Q: The target is acyl carrier protein from Ureaplasma: MDVRQTISKIAQQKKINLNQLVNEEANLKTLGIDSLAAMDLIVDIEDALNVRLSDEELVSIQTLGDLIKTFEKHV

The starting nanobody, numbered sequentially like the target, is: QVQLVESGGGVVQAGGSLRLSCAASGSGYRIVEEAWYRQAPGNVRRLVAAIEVLGGDTNYEDSVRGRFTISRDNAENTVSLQMNSLKPEDTAIYYCNVLAIRHRTHEVTTSWGQGTQVTVSS

Structure prediction before any mutation:
Amino acid sequence: MDVRQTISKIAQQKKINLNQLVNEEANLKTLGIDSLAAMDLIVDIEDALNVRLSDEELVSIQTLGDLIKTFEKHV
Amino acid sequence: QVQLVESGGGVVQAGGSLRLSCAASGSGYRIVEEAWYRQAPGNVRRLVAAIEVLGGDTNYEDSVRGRFTISRDNAENTVSLQMNSLKPEDTAIYYCNVLAIRHRTHEVTTSWGQGTQVTVSS
Repeated sequence: MDVRQTISKIAQQKKINLNQLVNEEANLKTLGIDSLAAMDLIVDIEDALNVRLSDEELVSIQTLGDLIKTFEKHV
Repeated sequence: QVQLVESGGGVVQAGGSLRLSCAASGSGYRIVEEAWYRQAPGNVRRLVAAIEVLGGDTNYEDSVRGRFTISRDNAENTVSLQMNSLKPEDTAIYYCNVLAIRHRTHEVTTSWGQGTQVTVSS
């Protein structure tokens, strides 16, 4: 399953406006997505792809691009 | 439910150091944030330090900034509080705290350890 497609579907289901995230290099917190909301999104993606990120990987995630590339390593 | 086991408390002279550790266990959860709180006799439980799993940002109570350091050990799934330059006013029960999200249900939960006593003698 395509990671970008999966993230887009989950964001729509959670009513997260990813159009504000057209710049994949923007920091998620700067875009108003706090740590709890970001982790909630990550948990949905983990469940949908049946993968689990390590804590080391999670520490490195700050942007949408980080999120996508990190999950792409597992597919 | 996330289960927490604290260790590292004890008695130390003023100016000394202690390292507290909190091991988190349990499956089906994603930890969002870990923290240390403390409660001195006759006072409310107050935040000492917190660390977010995503991005690794830290936050400290003003009175411990520069003396205490919170960190995570990803390999051992533990959070630690290094306490340097200890003062008698640091005497308290220290509690590990975890904010987590359950996979599948997305239930947000808060878990507390049993507490570990830190006593700083003059």

A: All structures and effects here come from computation, not from experiment.

Q: Estimate whether G to N at position 55, with H to N at position 106, improves, impairs or maintains binding.

A: It likely improves predicted binding, and this mutant becomes the baseline. In CDR2, N55 rests against target K29, whereas glycine made a backbone hydrogen bond to target V59. In CDR3, N106 keeps histidine's hydrogen bonds to target D40 and D44 but gives up its packing on V43 and D44. Neither change can be credited alone.

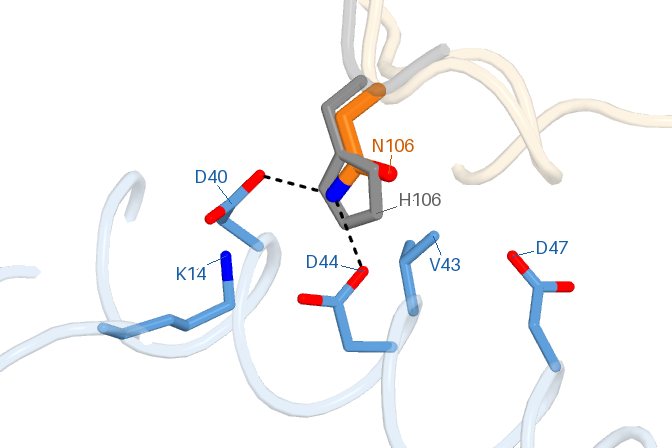
H to N at position 106 near target D40, V43 and D44, with the old side chain gray, the new one orange and target residues blue. Only one of the repeated predictions is pictured each time, with dashes for its possible hydrogen bonds; the text counts only contacts that most of the models share.

Q: Report the expected outcome of L to D at position 54 relative to the baseline.

A: Binding is expected to be greatly impaired. The binder's L54 lies against target M39 and L58, and with aspartate there is no reliable placement of the nanobody. Burying a charge among those nonpolar side chains is probably too costly.

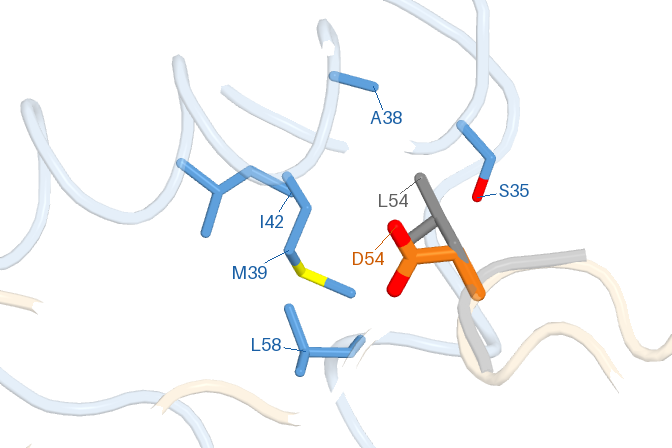
L to D at position 54, laid onto the earlier pose, beside target A38, M39, I42 and L58.

Q: What is your best estimate for V to L at position 32 plus H to K at position 103: is binding strengthened, weakened or preserved?

A: Weakened sharply, by this prediction. In the baseline, binder V32 touches target L36 and M39, while binder H103 sits among target V43, E46, D47 and R52, hydrogen bonding to E46 and R52. The mutant has no trustworthy modelled arrangement, and either change could be responsible.

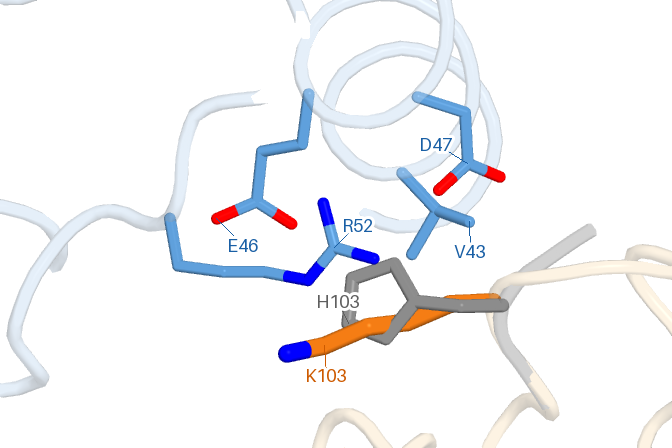
H to K at position 103, laid onto the earlier pose, beside target V43, E46, D47 and R52.

Q: Would I to Y at position 101, with N to H at position 106, count as affinity maturation?

A: No, predicted affinity erodes badly. Binder I101 normally fits against target L36, M39, D40 and V43, and binder N106 bonds to target D40 and D44, but this mutant cannot be placed with confidence. Since the starting design accommodates H106, the bulky tyrosine is the likelier cause.

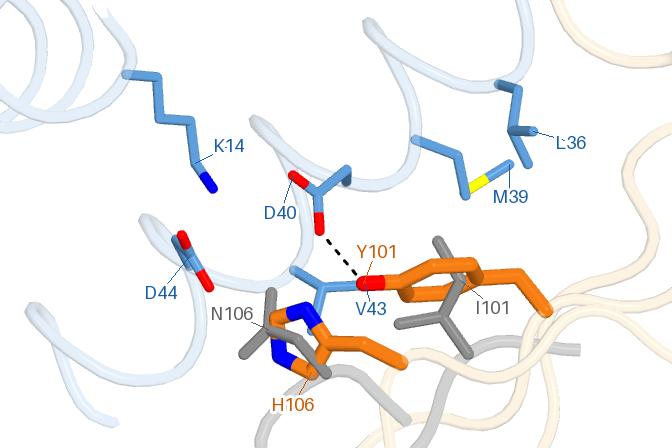
I to Y at position 101 and N to H at position 106, near target L36, M39, D40, V43 and D44.

Q: Is the mutant with V to F at position 53 and N to H at position 55 an improvement over the baseline?

A: Yes, a predicted improvement, and both changes carry forward. Valine reached only target M39, whereas the phenyl ring also covers target D55, L58 and V59. Binder H55 leans on target K29 as asparagine did. The wider nonpolar contact plausibly outweighs a lost salt bridge between framework R72 and target D55, though the two changes are not separated.

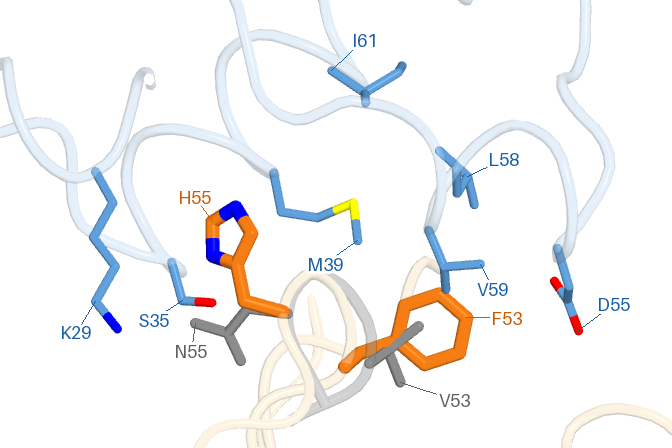
V to F at position 53 and N to H at position 55, near target K29, M39, D55, L58 and V59.

Q: True or false: with R to L at position 30 and L to F at position 54, the mutant binds about as well as the baseline?

A: False; it is predicted to bind far worse. In CDR1, R30 packs against target M39, V43 and L58, forms a salt bridge with E46 and hydrogen bonds to the backbone of L53. Leucine keeps some packing but neither polar link. Binder F54 touches more of the target than L54 did, adding L28, S35 and I61 while leaving L58, yet the pair still loses.

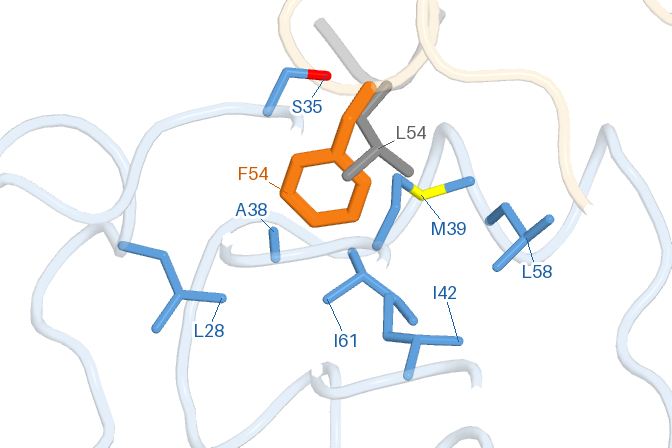
L to F at position 54, among target L28, S35, A38, M39, I42 and I61.

Q: Estimate whether R to D at position 30 alone improves, impairs or maintains binding.

A: It likely impairs binding severely, according to the prediction. Aspartate retains packing only with target M39 and puts a negative charge near target E46, replacing attraction with repulsion. Binder F53 and I101 lose some packing too. This site appears to need arginine's reach and positive charge.

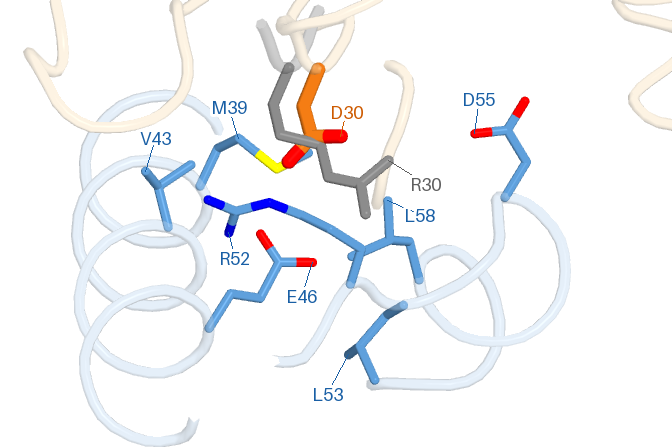
R to D at position 30, near target M39, V43, E46, L53 and L58.

Q: What is the expected outcome of R to L at position 30 with I to R at position 101?

A: Binding is expected to fall far below the baseline. The changes remove the binder's salt bridge partner for target E46 and the isoleucine lying over target L36, M39, D40 and V43. No dependable complex emerges, so contacts cannot show which matters more.

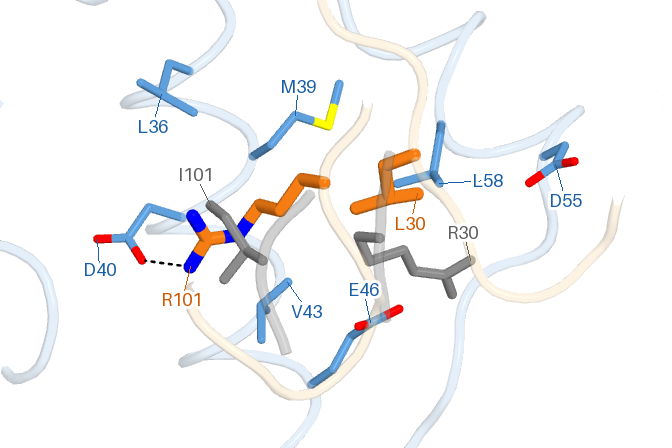
R to L at position 30 and I to R at position 101, near target L36, M39, D40, V43 and E46.

Q: Could you estimate whether F to V at position 53, with N to H at position 106, strengthens, weakens or preserves binding?

A: It weakens binding, by this prediction. Binder V53 keeps target M39 but lets go of D55, L58 and V59. Binder H106 holds the hydrogen bonds to target D40 and D44 and regains packing on V43 and D44. Losing the phenyl ring's coverage seems the simplest explanation, although histidine may contribute.

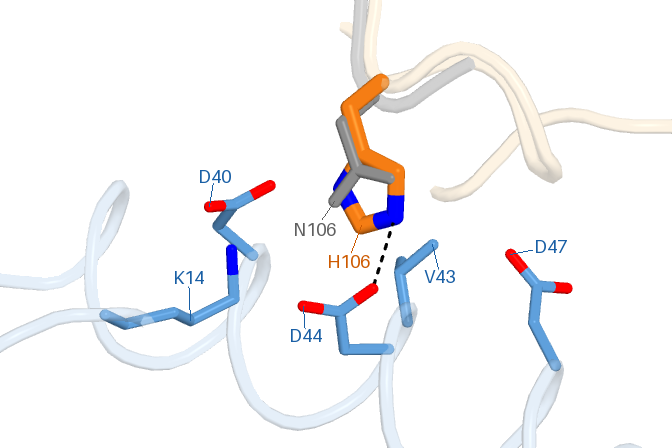
N to H at position 106, near target D40, V43 and D44.

Q: Would I to R at position 101 by itself be an affinity-maturing change?

A: No, computed affinity stays flat, so isoleucine remains. Arginine trades packing on target L36 and M39 for salt bridges to D40 and D44. It also approaches the positive target K14, and binder N106 loses its bonds to those two acids, so gains and losses may cancel. This points to leucine at position 30 as the damaging partner when the two are combined.

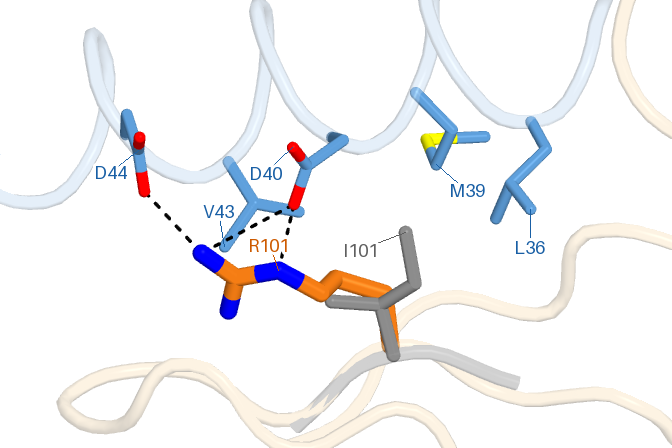
I to R at position 101, near target L36, M39, D40, V43 and D44.

Q: Is H to W at position 55 an improvement over the baseline?

A: Yes, modelled binding improves, making this the new baseline. Histidine touched only target K29. Tryptophan spreads across target L28, K29, D34, S35 and A38 and hydrogen bonds to the backbone of I61. Its large ring, which carries a hydrogen bond donor, seems to fill space that smaller residues leave open, outweighing the contacts binder V32 and E52 lose with target S35.

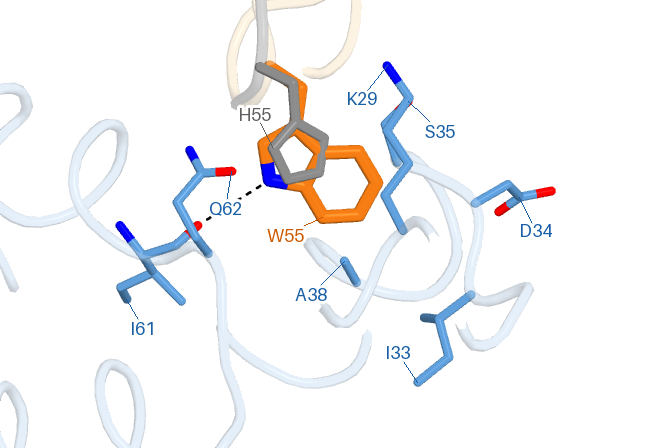
H to W at position 55, near target K29, D34, S35, A38 and I61.

Q: Claim: the mutant with D to Y at position 57 and the baseline bind about equally. True or false?

A: True, about equally in the prediction, and the baseline stands. The salt bridge from binder D57 to target K29 gives way to tyrosine resting against the same lysine. Either the contacts are of similar value or neither matters much.

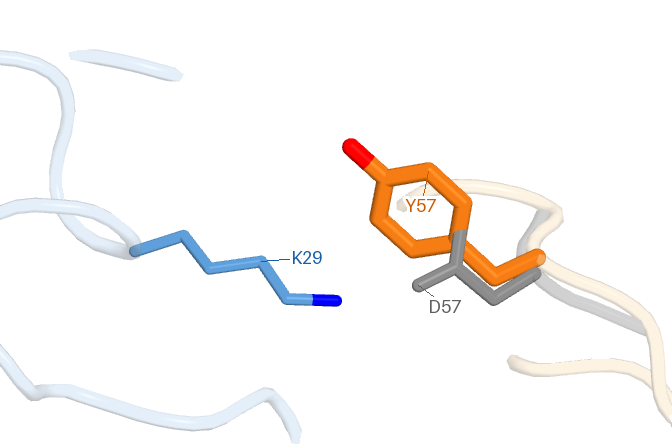
D to Y at position 57, beside target K29.

Q: Estimate the effect on binding of R to W at position 102 with R to D at position 104.

A: Predicted binding is likely maintained, and neither change is kept. Either residue at binder position 102 only grazes target V43. Binder D104 loses arginine's salt bridge to target D47 and hydrogen bond to N50, and brings like charges together at D47, but its backbone bond to D47 survives. Removing arginine's repulsion with target R52 may compensate.

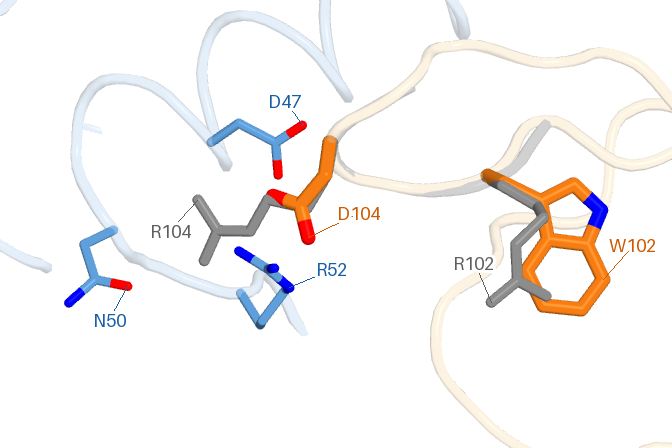
R to D at position 104 and R to W at position 102, with target D47, N50 and R52.

Q: Report the expected outcome of D to G at position 57 with R to Y at position 104.

A: Binding is expected to be comparable to the baseline, which stays. Binder G57 gives up the salt bridge to target K29 and makes no lasting contact. Binder Y104 keeps the packing and backbone bond with target D47, and hydrogen bonds to target R52 in place of N50. Both original salt bridges look dispensable.

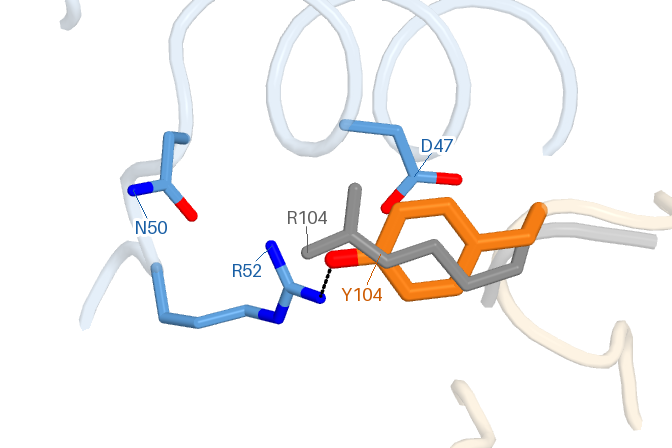
R to Y at position 104, near target D47, N50 and R52.

Q: By your best estimate, does V to I at position 32, with L to Q at position 54, strengthen, weaken or preserve binding?

A: It preserves binding, as modelled, and the pair is not adopted. Binder I32 keeps target L36 and M39 and adds S35. Binder Q54 loses packing on target A38, I42 and L58 but hydrogen bonds to S35 and to the backbones of L58 and I61. Unlike aspartate, a neutral polar residue may be tolerated here because it finds partners without burying a charge.

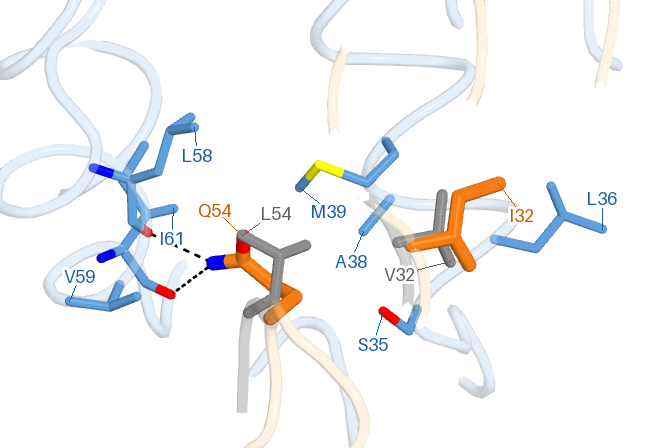
L to Q at position 54 and V to I at position 32, near target S35, L36, M39, L58 and I61.

Q: Would D to T at position 57, with R to I at position 104, mature affinity?

A: No, predicted affinity is level and the baseline is unchanged. Binder T57 replaces the salt bridge to target K29 with a hydrogen bond. Binder I104 loses arginine's polar side-chain contacts but retains the packing and backbone bond with target D47. That bond persists with every residue tried at 104, which may explain the position's tolerance.

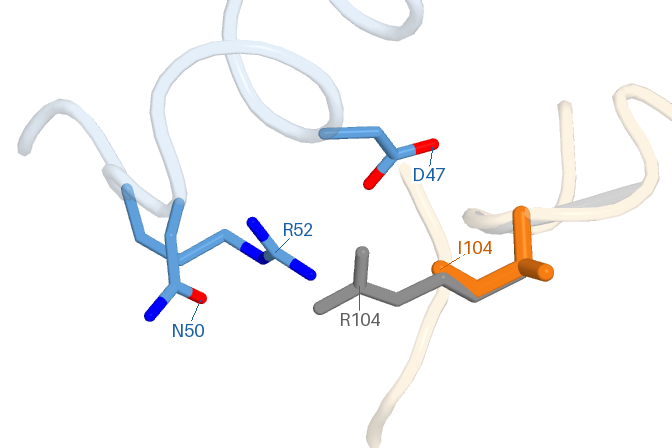
R to I at position 104, near target D47, N50 and R52.

Q: Is F to L at position 53, with R to I at position 104, an improvement?

A: No, it is a predicted step backward. Binder L53 touches only target L58, giving up M39, D55 and V59, while binder I104 again holds target D47 without a salt bridge. Because I104 is tolerated in the previous mutant, the missing aromatic ring is the probable cause.

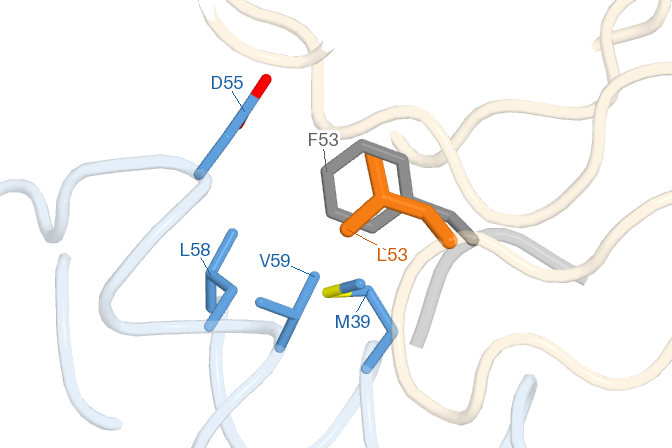
F to L at position 53, near target M39, D55, L58 and V59.

Q: True or false: I to R at position 31 leaves binding about equal to the baseline?

A: True, computed binding is about equal, so isoleucine stays. Binder I31 only brushes target M39, while arginine forms a salt bridge with target D55. That acid already pairs with binder R30, so another partner may add little.

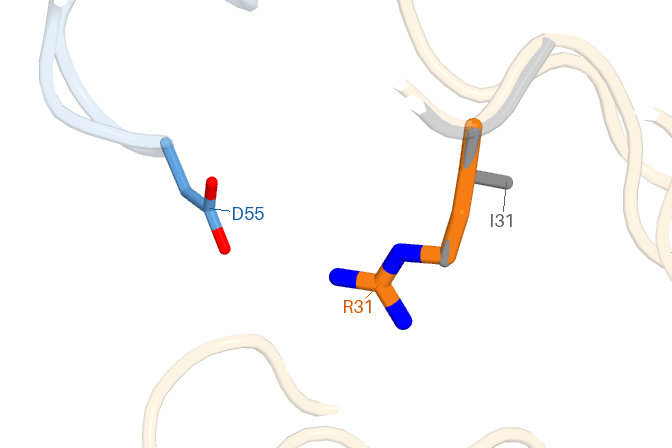
I to R at position 31, beside target D55.

Q: Estimate whether R to N at position 30, with H to R at position 103, improves, impairs or maintains binding.

A: It likely impairs predicted binding by a wide margin. Binder N30 still touches target M39 and V43 and hydrogen bonds to E46, but the salt bridges to E46 and D55 disappear. Binder R103 loses histidine's hydrogen bonds to target E46 and R52 and sets a positive charge against that arginine. Both changes plausibly hurt.

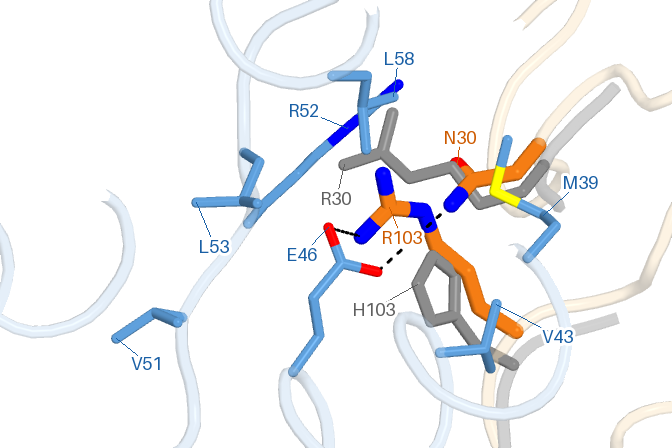
R to N at position 30 and H to R at position 103, near target M39, V43, E46 and R52.

Q: Which design is best overall?

A: The one that differs from the start by V to F at position 53, G to W at position 55 and H to N at position 106. It is predicted to bind far better than the starting nanobody, with a confidently modelled interface.

Its sequence is: QVQLVESGGGVVQAGGSLRLSCAASGSGYRIVEEAWYRQAPGNVRRLVAAIEFLWGDTNYEDSVRGRFTISRDNAENTVSLQMNSLKPEDTAIYYCNVLAIRHRTNEVTTSWGQGTQVTVSS

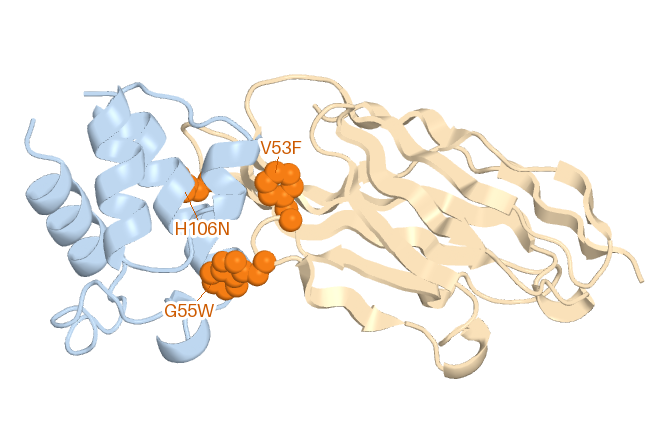
The whole final complex, with the target pale blue, the binder pale orange and side chains that differ from the start as orange spheres.

Q: What does this target want from a binder?

A: The predictions favor broad, largely nonpolar coverage from CDR2: phenylalanine at 53 over target M39, L58 and V59, leucine at 54 against target A38, M39 and I42, and tryptophan at 55 across target L28, K29 and S35. Tryptophan is the one gain shown by a single change.

In CDR1 they favor arginine at 30, whose long chain lies on the nonpolar patch while its charge meets target E46 and D55, and a branched residue such as valine at 32. In CDR3 they favor isoleucine at 101 over target L36, M39 and V43, though arginine does about as well, histidine at 103 bonding to target E46 and R52, and asparagine at 106 bonding to target D40 and D44.

They argue against replacing binder R30, putting aspartate at 54 or shrinking F53. Tyrosine at 101 and lysine or arginine at 103 also look risky, although, like the smaller residues at 53, they are seen only in paired changes. Binder positions 31, 57, 102 and 104 accept different side chains with little predicted effect, so adding or preserving salt bridges there seems to offer little.